Mutational analysis of a minibinder against an Allomuricauda acetyltransferase

The target is a GNAT family N-acetyltransferase from Allomuricauda.

Target sequence: MKISFRTCNASDFDVIADLIINLYEEDPGLIQMTKEKAFNTLDLLSKKSDLGAVLVIENKAEIIGYCILINYWSNEYGGNILHIDELYLKPDYRSKGIGSQLIYQLAKSKFANAVELQLEVTPGNSRAKKLYEKLGFTVRKNTAYEMGLD

Starting binder sequence: NDVDDLSYTLSLIIPWGPGGESYFFQISKKDGKYHLRLATDDDEEDYTFDSLDELLDKFEELGDEINEDGDEEIEIDVEDYIENARERFEEQ

All structures and binding outcomes described here are computed rather than measured.

Carrying L10Y, the binder is predicted to bind about as well as the starting design. L10, in the first strand, has no stable target contact, whereas the tyrosine rests against target T7. Binder S7 and G20 gain backbone hydrogen bonds, but binder W16 leaves target I3, I98 and Q101. These changes may offset each other, and the starting design remains the current lead.

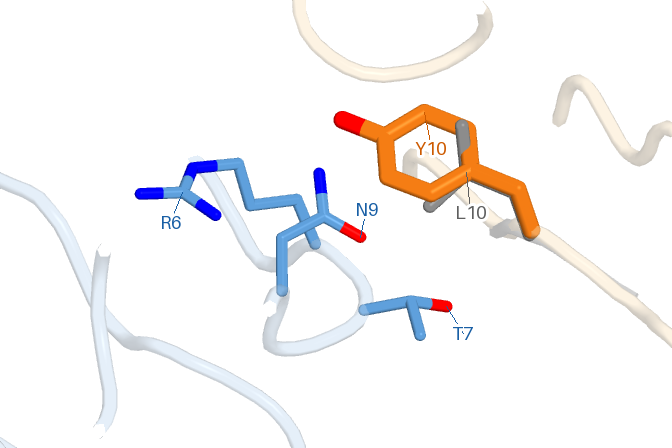
L10Y near target R6, T7 and N9, with the old side chain gray, the new one orange and target residues blue. Throughout, dashed lines are the polar contacts of just the one model drawn; only those that persist from model to model count as bonds in the text.

For I14Y, P15W and E87S together, predicted affinity falls far below that of the current lead. I14 and P15, in the first strand, have no consistent contacts, while E87, in the second helix, packs against target N9 and hydrogen-bonds to target S11. The mutant cannot be placed reliably on the target. Added bulk on the strand or the shortened helix side chain could be responsible.

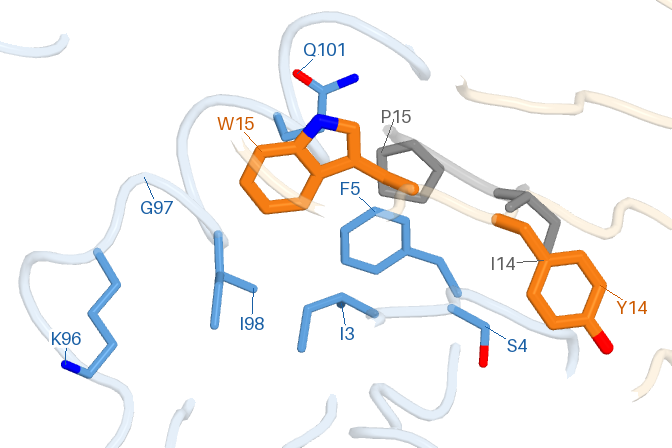
I14Y and P15W with target I3, S4, F5, I98 and Q101.

With S22P, modelled binding comes out about equal to the current lead. The second-strand serine hydrogen-bonds to target Q105, and proline packs against the same residue instead. That hydrogen bond therefore appears replaceable, although the mutation offers no advantage and is not kept.

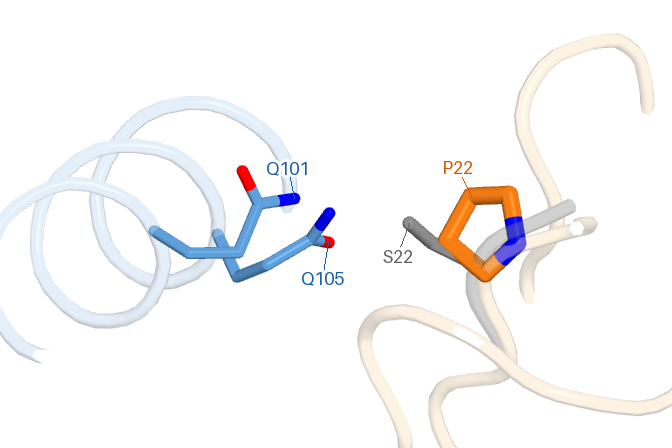
S22P beside target Q101 and Q105.

W16V and E87L, applied together, yield a predicted looser binder. W16, in the first strand, covers target I3, G97, I98 and Q101, a patch that the smaller valine does not hold. Leucine cannot reproduce the hydrogen bonds from E87 to target S11 and also loses the packing on target N9. Either loss could account for the decline.

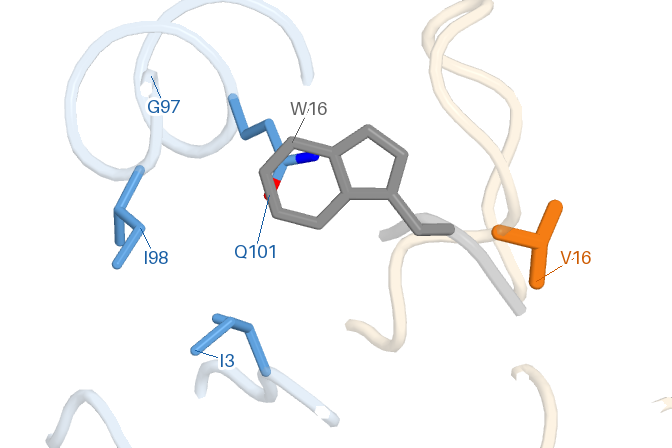
W16V with target I3, G97, I98 and Q101.

Carrying I14V, P15S and R88T, the binder is expected to bind far worse than the current lead. V14 and S15 only graze the target near I3. In the second helix, R88 packs against target T7 and S46 and hydrogen-bonds to the S46 backbone, while the short threonine retains none of this. The lost reach is a plausible cause, but the three mutations are not separated.

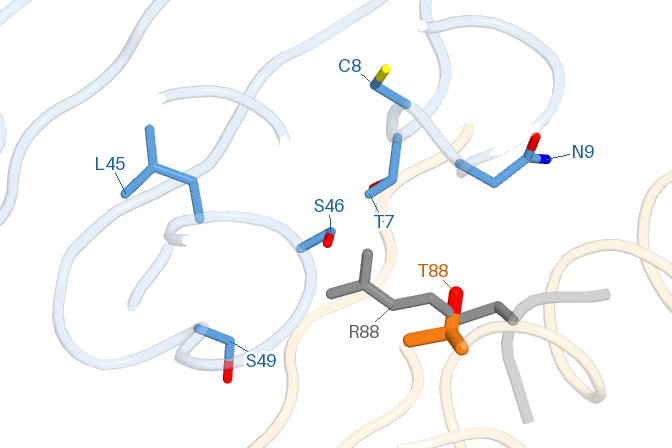
R88T with target T7, N9, S46 and S49.

For W16L alone, computed affinity declines from the current lead. Like valine, leucine fails to maintain the contacts with target I3, G97, I98 and Q101, and new backbone hydrogen bonds from binder G17 and G20 do not compensate. The large ring seems useful, although the L10Y mutant loses most of this packing without a net penalty, so those contacts may not be the whole explanation.

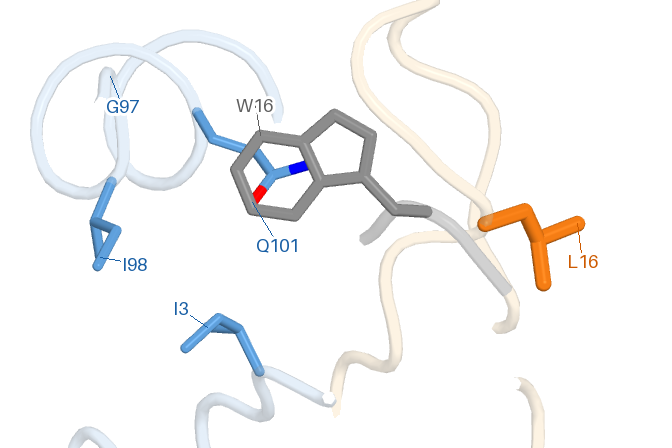
W16L with target I3, G97, I98 and Q101.

With F24L and N84D, predicted binding comes out far weaker than for the current lead. F24, in the second strand, lies against target S109, and N84, in the second helix, forms a backbone hydrogen bond with target N9. No dependable complex is obtained. Removing the ring or adding a negative charge could each be at fault.

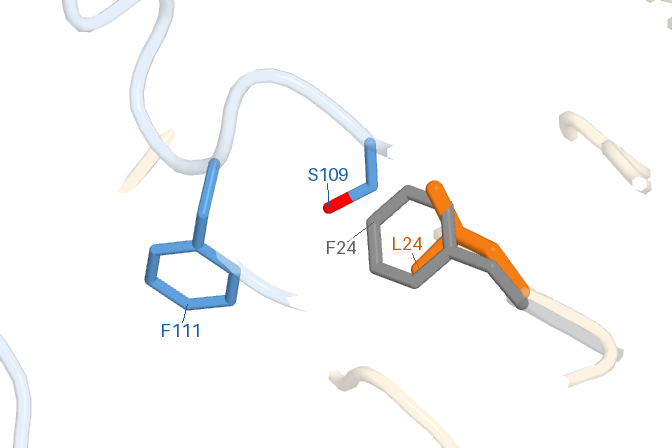
F24L overlaid on the current lead's pose, with target S109 and F111.

S7G and L10Y, applied together, yield a predicted tighter binder, which becomes the current lead. The loop residue S7 only brushes target S49, whereas G7 forms a backbone hydrogen bond with it. Y10 again meets target T7, the pose shifts, and binder Y8 settles against target K47. Because L10Y alone is neutral, S7G makes the difference in this background. The bond to S49 also appears with L10Y alone, so a likelier explanation is that the flexible glycine helps the adjoining strand seat itself.

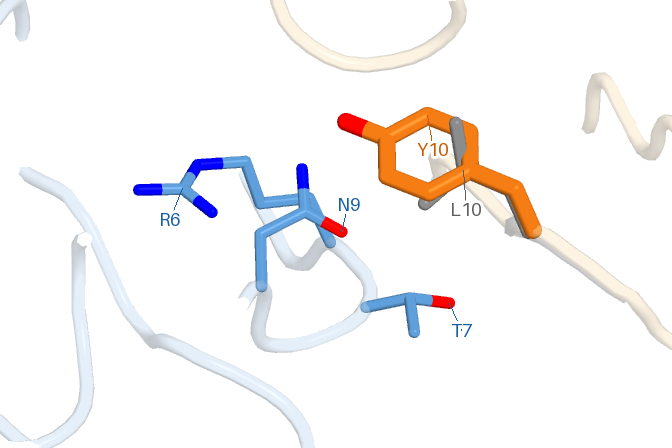
L10Y, in the mutant also carrying S7G, with target R6, T7 and N9.

Carrying P15V, the binder is predicted to bind far worse than the current lead. In the lead's pose, P15 packs against target I3, F5 and Q101, whereas valine makes only marginal contact with target S4. The binder moves, and binder S11 loses its backbone pairing with target T7. Position 15 thus appears to influence how the whole strand aligns, and a hydrophobic side chain is not sufficient.

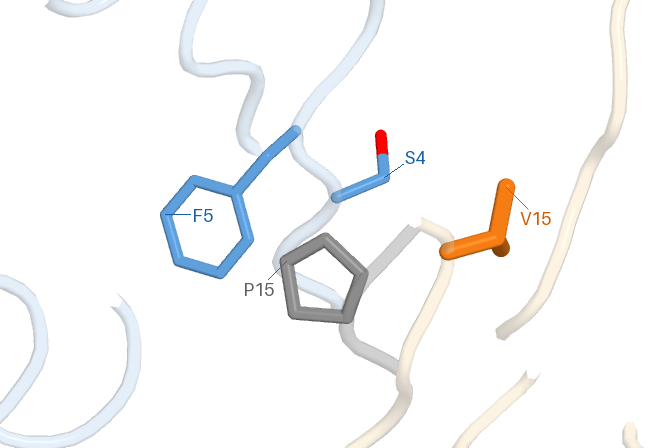
P15V with target S4 and F5, the old binder overlaid on the new pose.

For S11P with N84M, modelled affinity drops far below the current lead. Binder S11, in the first strand, pairs backbone to backbone with target T7 and packs against target F111, while N84 has its backbone hydrogen bond with target N9. The mutant has no reliable pose. Proline lacks the amide hydrogen used in strand pairing and is a natural suspect, but N84M may also contribute.

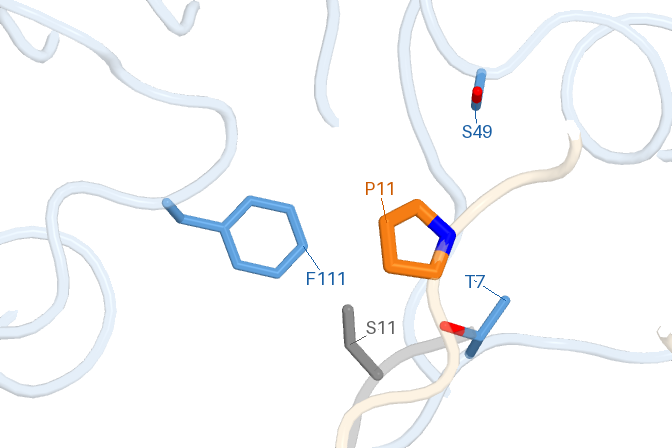
S11P overlaid on the current lead's pose, with target T7, S49 and F111.

With L6H and Y10R, computed binding comes out far weaker than for the current lead. The loop residue L6 lies just within reach of target S49 and D50, and Y10 rests on target T7. The placement of the mutant is uncertain. Arginine may be unwelcome near target R6 and K47, although its effect cannot be distinguished from that of the histidine.

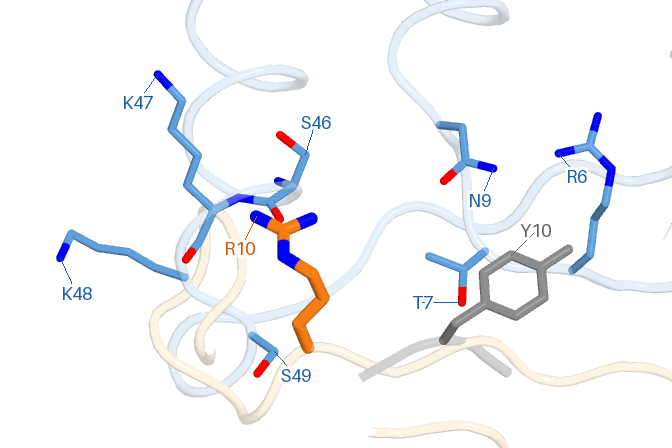
Y10R overlaid on the current lead's pose, with target R6, T7, K47 and K48.

N84Q, applied alone, yields a far looser binder in the prediction. The backbone hydrogen bond between N84 and target N9 gives way to a complex with no trustworthy pose. Glutamine keeps the amide and adds only one methylene group, so the contacts do not explain an effect this large. The position seems sensitive to side-chain shape.

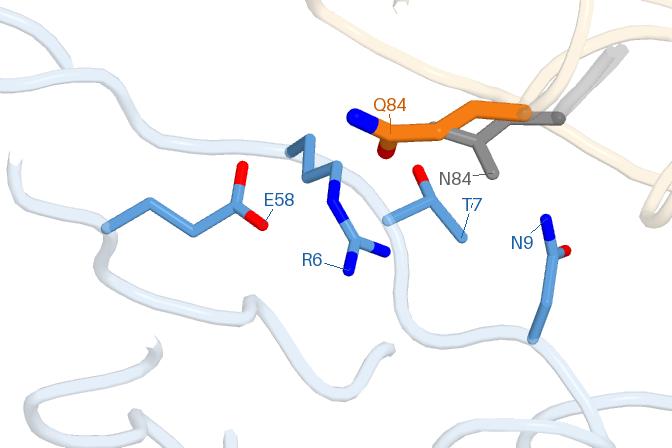
N84Q overlaid on the current lead's pose, with target R6, T7, N9 and E58.

Carrying P15T, G17L and N84L, the binder is predicted to bind better than the current lead and replaces it. The pose shifts, and T15 pairs with the backbone of target I3, keeps the packing on I3 and Q101, and adds a hydrogen bond to Q101. G17 has no lasting contact, whereas L17 pairs with the backbone of target M1 and packs against target I98 and Q101. L84 retains the bond with target N9 and adds packing on target R6.

The first strand now pairs along more of the target's edge strand, and binder I14 and W16 lie against target K2. Threonine resembles valine in shape, so its hydroxyl or the accompanying mutations may explain the contrast with P15V. None of the three mutations can be credited individually.

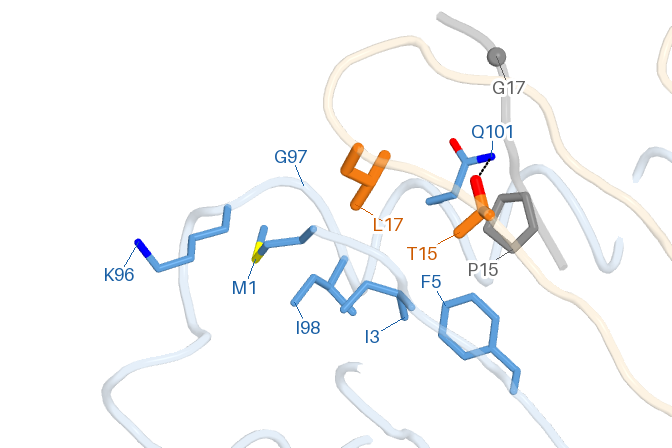
P15T and G17L with target M1, I3, F5, I98 and Q101.

For I13T, D77Q and L84R together, predicted affinity declines from the current lead. In the first strand, T13 preserves the backbone pairing of I13 with target F5 and its packing on F5 and Q105, though with less nonpolar surface. D77Q removes a loop salt bridge to target K2. R84 keeps the contacts of L84 and gains a salt bridge to target E58, but brings positive charge close to target R6. Any of these costs could outweigh the new bridge.

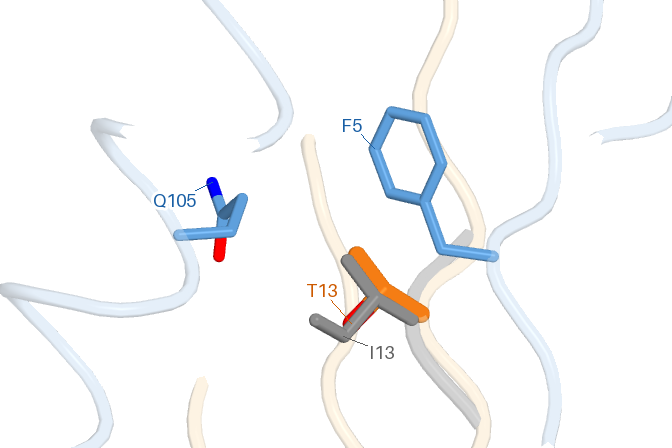
I13T with target F5 and Q105.

With L6D and F24W, modelled binding comes out weaker than for the current lead. L6 now packs against target D50, and aspartate loses that contact, possibly through charge repulsion. F24 touches both target S109 and F111, whereas tryptophan keeps only S109. Hydrogen bonds from binder R37 to target S109 and from binder T40 to target K108 also disappear, suggesting that the larger ring may fit poorly.

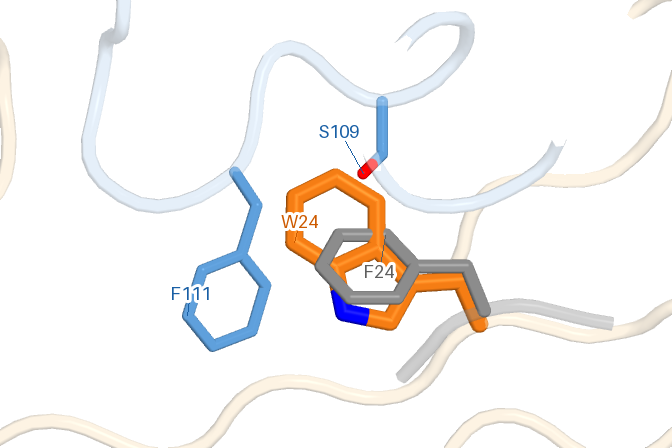
F24W with target S109 and F111.

D80R, applied alone, yields a predicted tighter binder and is retained. D80, in the second helix, has no persistent contact in the current lead, and in the starting design it lies close to the similarly charged target E58. Arginine forms a salt bridge with E58 and packs against target A61. This charge match probably outweighs the proximity of target R6. Elsewhere, binder L6 moves to target A112 and N113, and the links from binder G7 to target S49 and binder D77 to target K2 are lost.

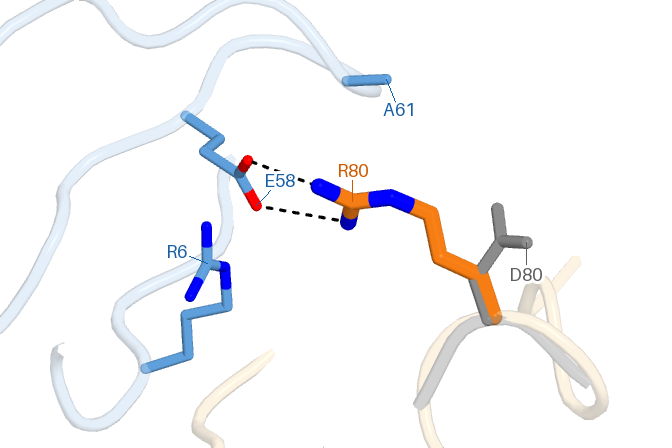
D80R with target R6, E58 and A61.

This mutant is the best design overall. It carries S7G, L10Y, P15T, G17L, D80R and N84L, has a confidently modelled interface, and is predicted to bind far better than the starting design.

Final binder sequence: NDVDDLGYTYSLIITWLPGGESYFFQISKKDGKYHLRLATDDDEEDYTFDSLDELLDKFEELGDEINEDGDEEIEIDVERYIELARERFEEQ

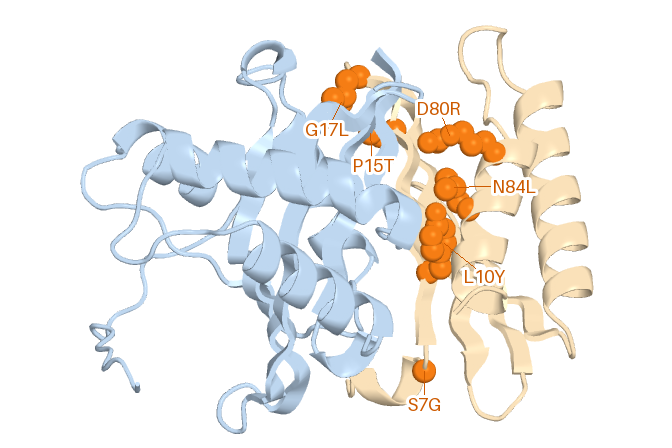
The final complex, with the target pale blue, the binder pale orange and side chains that differ from the start as orange spheres.

The predictions favor a binder whose first strand extends the target's sheet, with binder S11, I13, T15 and L17 pairing with target T7, F5, I3 and M1, respectively. The favored side chains are nonpolar at 13 and 17, small and hydrogen-bonding at 15, and aromatic at 16, with glycine at 7 leading into the strand. On the second strand, F24 suits target S109 and F111. The second helix supplies a positive residue at 80 for target E58, leucine at 84 against target R6, and the long polar side chains of E87 and R88 for target S11 and S46. Several of these preferences rest on combined mutations and are correspondingly less certain.

The predictions most clearly disfavor valine at 15, leucine at 16 and glutamine at 84, each tested alone. Combined mutants also suggest avoiding proline at 11, aspartate at 6, arginine at 10, a smaller or larger replacement for F24, charge at 84, and shortened side chains at 87 and 88.